# Fitting a helical minibinder to MraZ

The site on the bacterial transcriptional regulator MraZ poses a mixed chemical problem. Helices rich in leucine and valine lie beside charged and polar loops, so a binder must cover nonpolar surface while accommodating groups that would otherwise interact with water. All structures and binding outcomes here are computed, and none comes from an experiment.

Target sequence: MRRFRGEAENKVDLKGRVSIPAPFRRVLEEGDQDWSVGLNPNFVIVYGRRNSKCLEGYSLKSMDDVDNLVSRLPRYSKDRETLERLLNAQSVYAQVDENGRIVLSPKLREISNIKDKAIFVGMGDKFQIWEPDSYNQDMILMNKRLSDNNLEEEIYSLLDYKENNNGKI

Starting binder, 74 residues in three helices: SDEDEEDREFLRLFFRLQDMLVEAAKRGDIEKARALMLLIDLVAEDMDPELAEKAMETLARRLAEARARRRRRR

Each design applies several swaps to the running best, initially this starting binder. Swapped residues always belong to the binder.

## 1. L21E+G28F+R34H+R67L

Leu21 touches target Ile155, Arg34 and Arg67 form salt bridges with target Asp125 and Glu154, and Gly28 has no stable partner. The design is predicted to bind worse. The binder shifts, Glu21 loses contact and both bridges disappear, probably outweighing the new contacts of Phe28 and Leu67 with target Lys162 and Leu159.

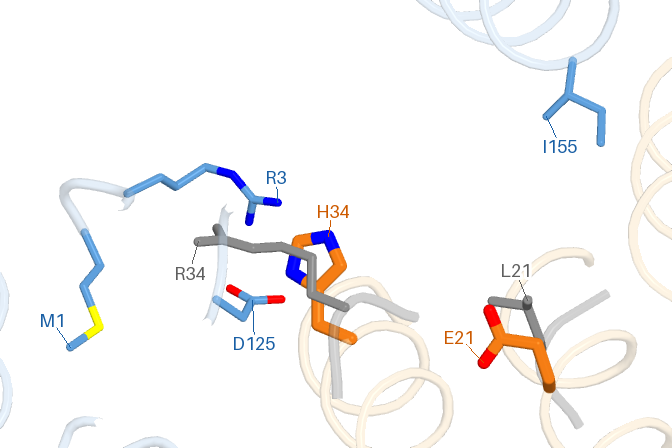
R34H and L21E, with old side chains gray, new ones orange, and target residues including Asp125 and Ile155 blue. In every panel, a dashed line is a polar contact in that particular model; the text counts only contacts that most of the models share.

## 2. R34S+E53R+R70V

Arg34 in helix 2 pairs with target Asp125, while in helix 3 Glu53 grazes target Arg145 and Arg70 meets target Tyr161. The predicted effect is negative. Val70 retains its partner and adds a backbone hydrogen bond, but Ser34 scarcely reaches the target, again suggesting that the bridge matters.

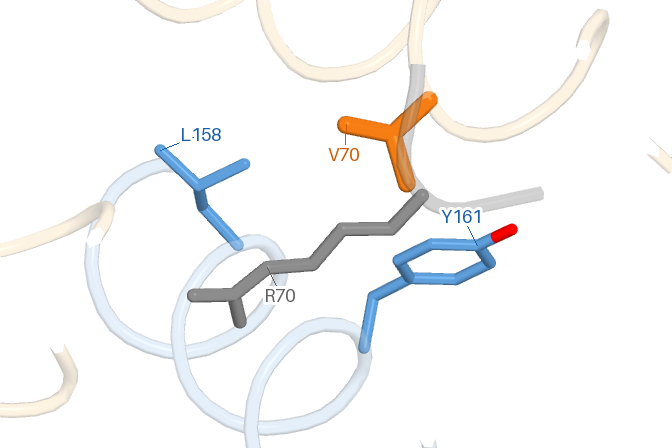
R70V beside target Leu158 and Tyr161.

## 3. L13F+R27T+L42E

Leu13 lies against target Asp79, Thr82 and Leu83, and Leu42 against target Arg49, Leu86 and Leu87, while Arg27 is free. A much weaker binder is expected. Glu42 gains salt bridges to target Arg49 and Lys126 but abandons both leucines, and Phe13 loses target Thr82. The ion pairs probably cannot repay the lost nonpolar packing.

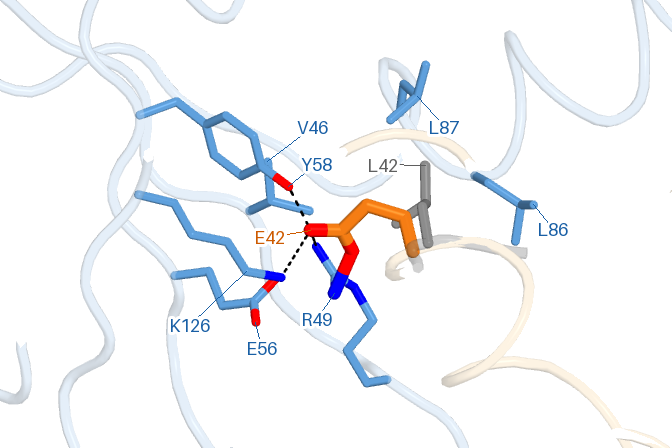
L42E among target Arg49, Leu86, Leu87 and Lys126.

## 4. L13K+L21I+K26F+E45F

Leu13 and Leu21 supply nonpolar contacts from helix 1, Lys26 has no partner, and Glu45 meets target Arg49 and Asn51. This design is far inferior by the score. It cannot be placed reliably, so no contacts explain the result, although a charge near target Leu83 is one suspect.

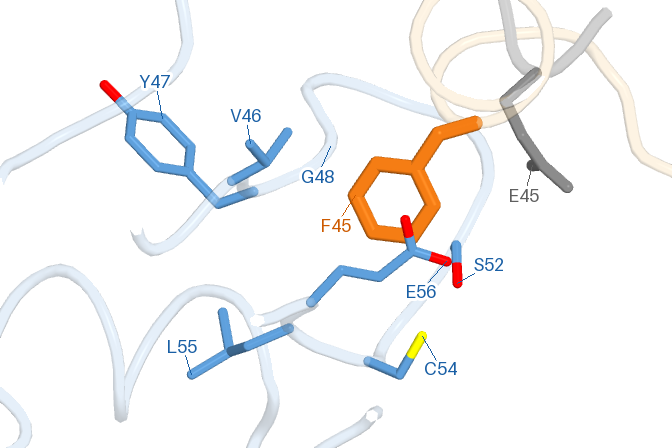
E45F with target Val46, Tyr47, Gly48 and Glu56.

## 5. A35F+P49L+E53W

Ala35 nestles against target Asp65, Val66 and Leu69, Pro49 touches target Asn51, and Glu53 skims target Arg145. Binding is predicted to be worse. Leu49 keeps its partner and Trp53 rests on the arginine, but Phe35 loses target Leu69 and binder Leu38 leaves target Tyr58. The phenyl ring may disturb the seating of helix 2.

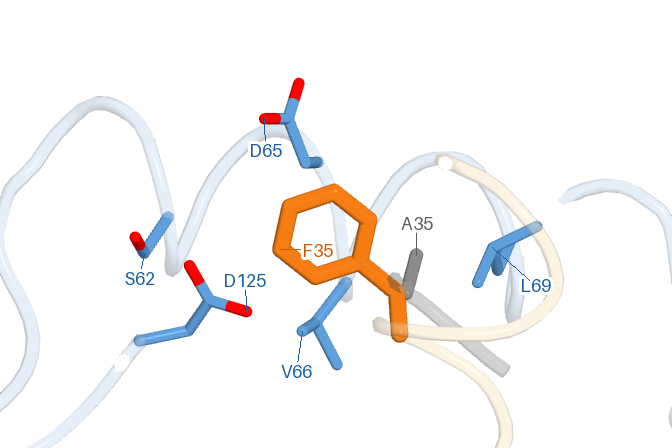
A35F against target Asp65, Val66 and Leu69.

## 6. F10L+L38G+A44F+M47F

Leu38 reaches target Tyr58, Val66, Asp125 and Lys126. Phe10 touches target Thr82, and Ala44 and Met47 adjoin target Asn51. The predicted effect is strongly negative, and no dependable binding mode emerges. Glycine at 38 plausibly both removes packing and destabilizes the helix, though the other swaps may contribute.

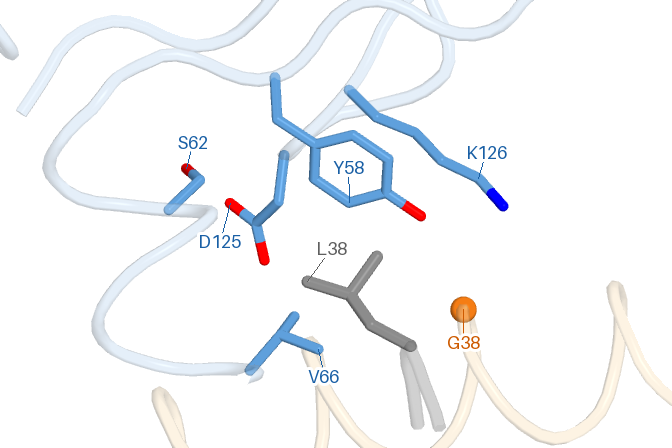
L38G with target Tyr58, Val66, Asp125 and Lys126.

## 7. A25I+A35L+D41E+R70Q

Ala25 touches target Leu158 and Leu159, Ala35 sits by target Val66, Asp41 pairs with target Lys126, and Arg70 meets target Tyr161. Predicted binding is about the same, and the running best stays. Glu41 and Gln70 keep their partners. Leu35 retains only target Asp65, so extra bulk here seems tolerable without adding packing.

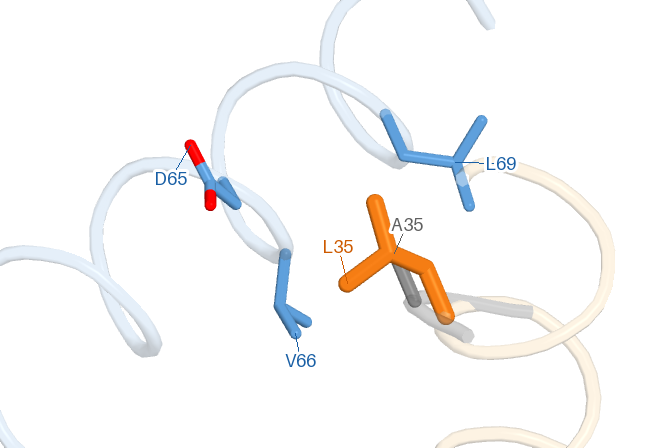
A35L facing target Asp65, Val66 and Leu69.

## 8. A25V+D41E+E45G+A64R

Glu45, near the end of helix 2, leans on target Arg49 and bonds through its backbone to target Asn51. Ala25 touches target Leu158 and Leu159, Asp41 bridges to target Lys126, and Ala64 is free. The design is predicted to bind better and becomes the running best.

Gly45 makes backbone-to-backbone hydrogen bonds with target Arg50 and Asn51. Glu41 keeps the bridge, while Val25 and Arg64 make no lasting contact. Removing the side chain at 45 may let the two backbones fit more closely, although that swap is not tested alone.

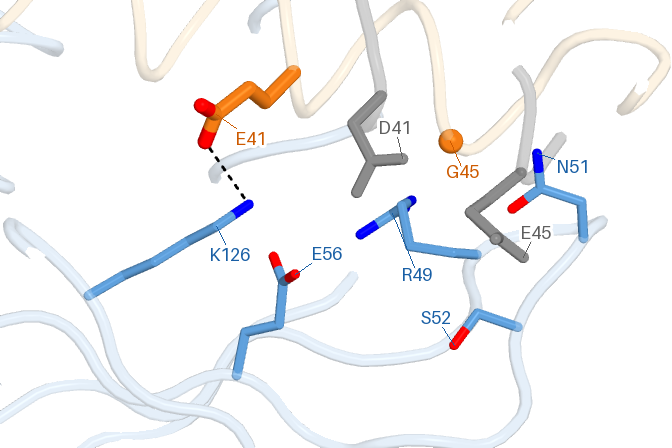
E45G and D41E near target Arg49, Asn51 and Lys126.

## 9. R34Y+L38F+G45L+R71T

Arg34 and Leu38 both engage target Asp125, Gly45 bonds to target Arg50 and Asn51, and Arg71 is free. The result is expected to be a far weaker binder. Tyr34 forfeits the salt bridge, Phe38 trades target Asp125 and Lys126 for Leu87, and Leu45 loses the bond to target Arg50. Loosening two target loops at once is a likely cause.

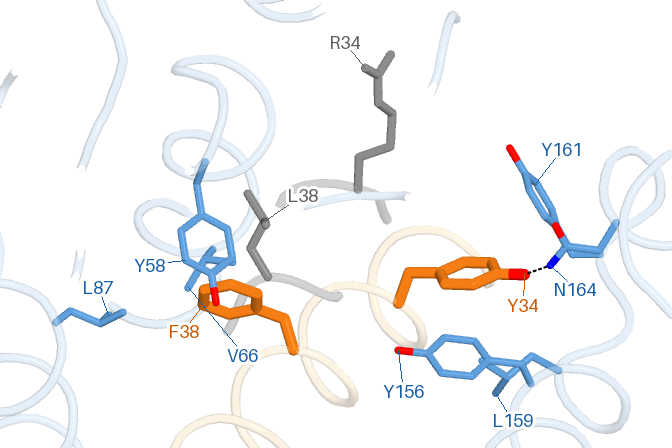
L38F and R34Y with target Tyr58, Val66, Leu87 and Tyr156.

## 10. I30Q+E31R+D46N

Glu31 pairs with target Lys61 but lies near the like-charged target Asp65. Asp46 bridges to target Arg49 and contacts target Arg50 and Leu86, while Ile30 now lacks a partner. The design is superior by the score, and all three swaps carry forward.

Arg31 packs and pairs with target Asp65, though close to target Lys61. Asn46 gives up the bridge but keeps its other contacts, and Gln30 remains free. The aspartate may be the better partner for position 31, but the credit cannot be divided.

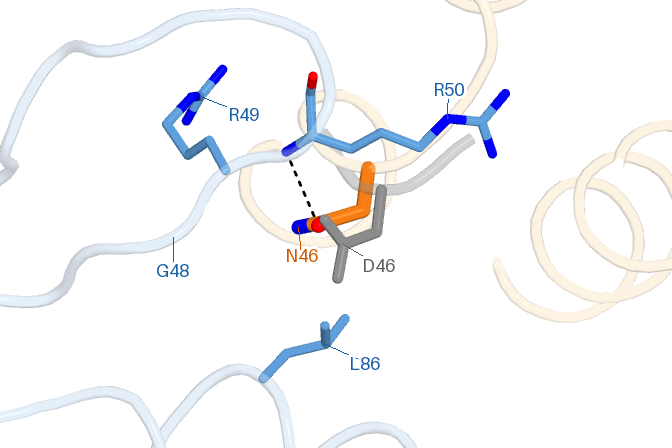
D46N beside target Arg49, Arg50 and Leu86.

## 11. L36M+L42Y+E50Q+R64K

Leu36 touches target Leu69, Leu42 covers target Leu86 and Leu87, Glu50 meets target Arg145, and Arg64 is free. This combination is predicted to bind much worse. Tyr42 adds contacts, including a hydrogen bond to the backbone of target Tyr47, yet binder Leu39 loses target Val66 and Leu69. The larger ring may lever helix 2 away.

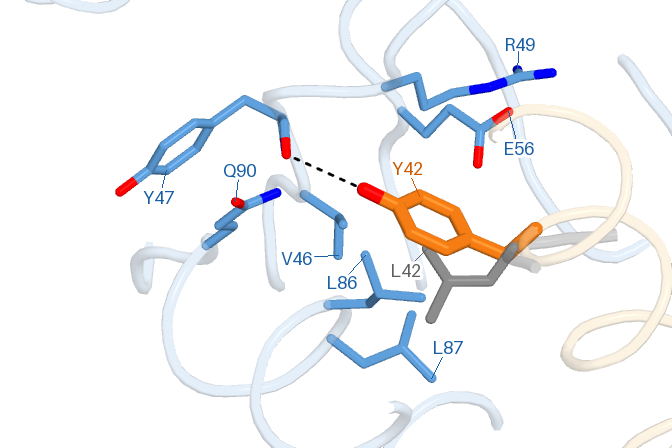
L42Y among target Val46, Tyr47, Leu86 and Leu87.

## 12. R31Y+M47Y+R61D

Arg31 pairs with target Asp65, the Met47 backbone bonds to target Asn51, and Arg61 has no partner. A large negative effect is predicted. Tyr47 preserves the bond, whereas Tyr31 disengages and binder Phe10 loses target Leu86. The missing salt bridge is a plausible contributor.

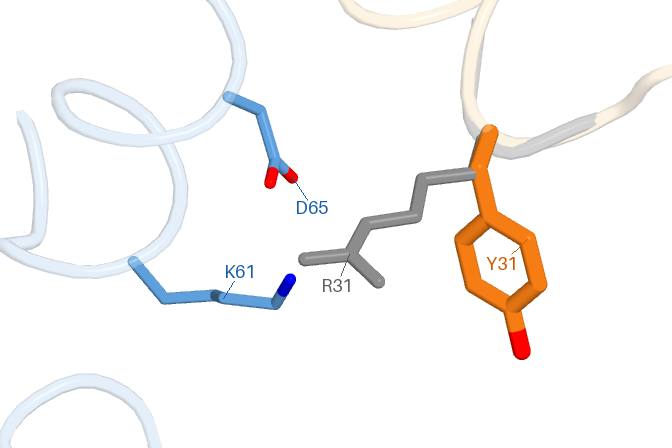
R31Y with target Lys61 and Asp65.

## 13. R27E+D29N+P49L

Of these residues only Pro49 steadily touches the target, at Asn51. The predicted effect is neutral, and the swaps are not kept. Leu49 additionally reaches target Arg145, perhaps offsetting the lost bond between binder Asn46 and target Arg50.

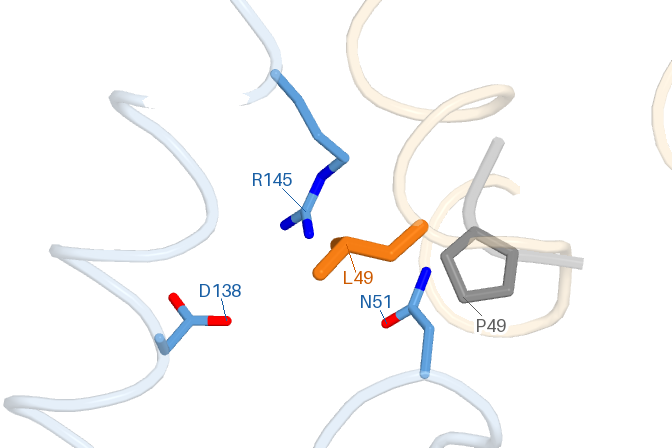
P49L near target Asn51 and Arg145.

## 14. L36F+L38I+E41D

Leu36 rests on target Leu69, Leu38 spans target Tyr58, Val66, Asp125 and Lys126, and Glu41 pairs with that lysine. The design is about level by the score, leaving the running best in place. Phe36 keeps its partner, Ile38 holds the tyrosine and valine, and Asp41 bridges to target Arg49 and Lys126. Preserving each position's chemical character seems sufficient here.

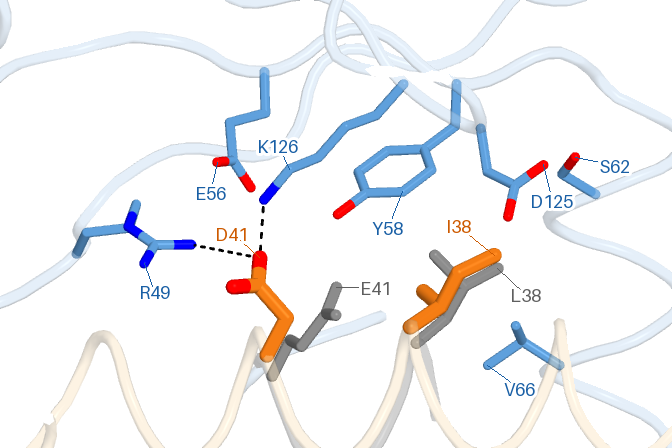
L38I and E41D with target Arg49, Tyr58, Val66 and Lys126.

## 15. L21V+Q30E+D48S+K54E

Leu21 and Gln30 have no persistent contacts in the running best, while Asp48 and Lys54 only brush target Arg50 and Leu151. An equally strong binder is expected, more or less, and nothing carries forward. The binder shifts, but the new residues remain peripheral, which probably explains the tolerance.

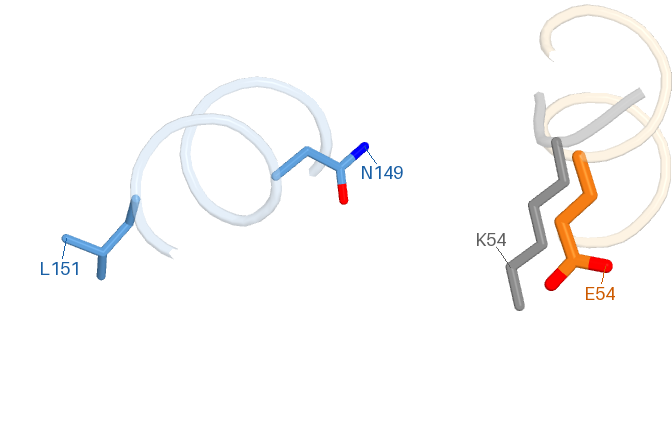
K54E near target Asn149 and Leu151.

## 16. D7W+E41D+G45K+P49Q

Asp7 and Glu41 pair with target Arg50 and Lys126, and Gly45 and Pro49 both meet target Asn51. The design is predicted to bind worse. Trp7 replaces a bridge with packing, Asp41 nears target Glu56 and Asp148, and Gln49 loosens its contact. Lys45 keeps the backbone bonds but approaches target Lys126, so poorer charge matching is the likelier explanation.

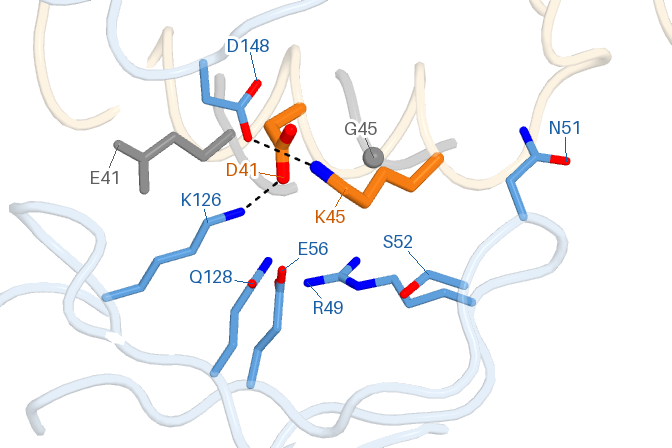
G45K and E41D among target Arg49, Glu56, Lys126 and Asp148.

## 17. L39S+E41K+N46F+E50D

Leu39 sits among target Val66, Leu69, Val70 and Leu83. Glu41, Asn46 and Glu50 engage target Lys126, Arg50 and Arg145, respectively. By the score, this design is far inferior. Ser39 hardly reaches the nonpolar patch, Lys41 turns to target Glu152, and Phe46 exchanges a hydrogen bond for broader packing. Those new contacts, and a bridge from Asp50 to target Arg145, apparently cannot compensate for a loosened helix 2.

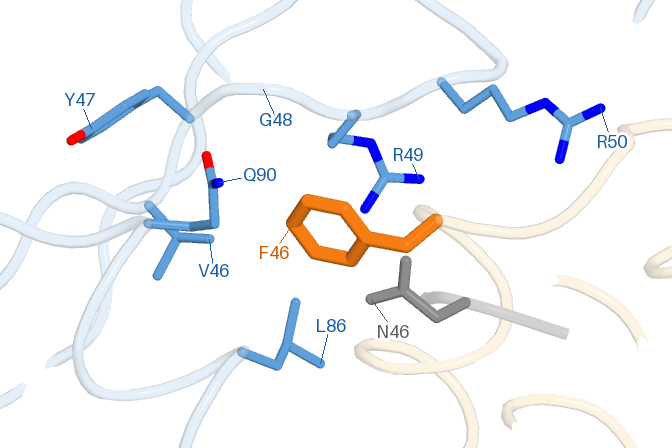
N46F with target Val46, Arg49, Leu86 and Gln90.

## 18. L42F+D48G+E53Q+E65Q

Leu42 covers target Leu86 and Leu87, Asp48 grazes target Arg50, Glu53 touches target Met142, and Glu65 is free. A weaker binder is expected. Phe42 keeps both leucines and adds target Val46, but binder Asn46 loses target Leu86 and Gln53 leaves the methionine. Crowding by the ring may contribute.

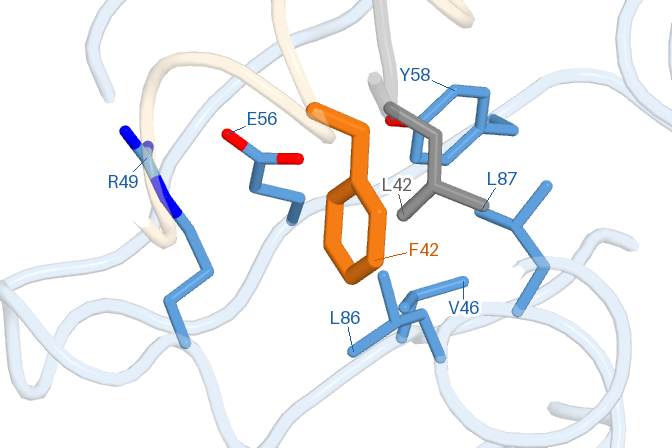
L42F among target Val46, Leu86 and Leu87.

## What MraZ wants from a binder

Design 10 is the overall best and is predicted to bind better than the start, carrying A25V+I30Q+E31R+D41E+E45G+D46N+A64R.

Final sequence: SDEDEEDREFLRLFFRLQDMLVEAVKRGDQRKARALMLLIELVAGNMDPELAEKAMETLARRLREARARRRRRR

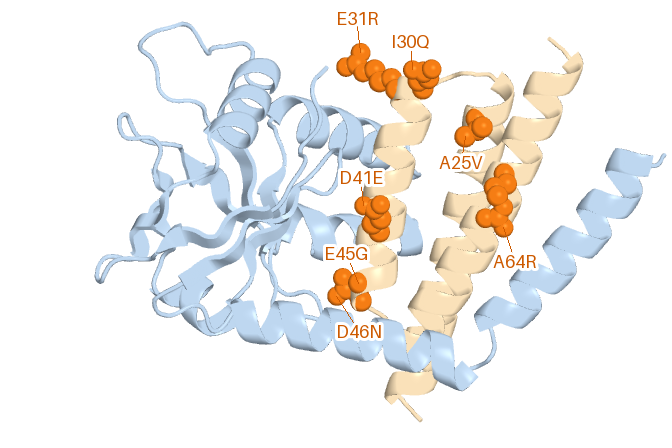
The final complex, with the target pale blue, the binder pale orange and side chains that differ from the start as orange spheres.

Because swaps always come in groups, preferences at single positions are inferences. The predictions favor a nonpolar face on binder helix 2: a compact Ala35, leucine or isoleucine at 38, Leu39 against the target's Val66 patch, and Leu42 against target Leu86 and Leu87. Binder Phe10 and Leu13 extend this face from helix 1.

Around it, they favor matched charges, with arginines at 31 and 34 for target Asp65 and Asp125, either acid at 41 for target Lys126, and Asp7 for target Arg50. Binder Gly45 and Asn46 suit hydrogen bonding to the target loop at Arg50 and Asn51.

The predictions disfavor charge or aromatic bulk at binder position 42, stripping the side chains at 38 or 39, large replacements for Gly45, and removing either arginine. New contacts seem to help little when they displace the central nonpolar face.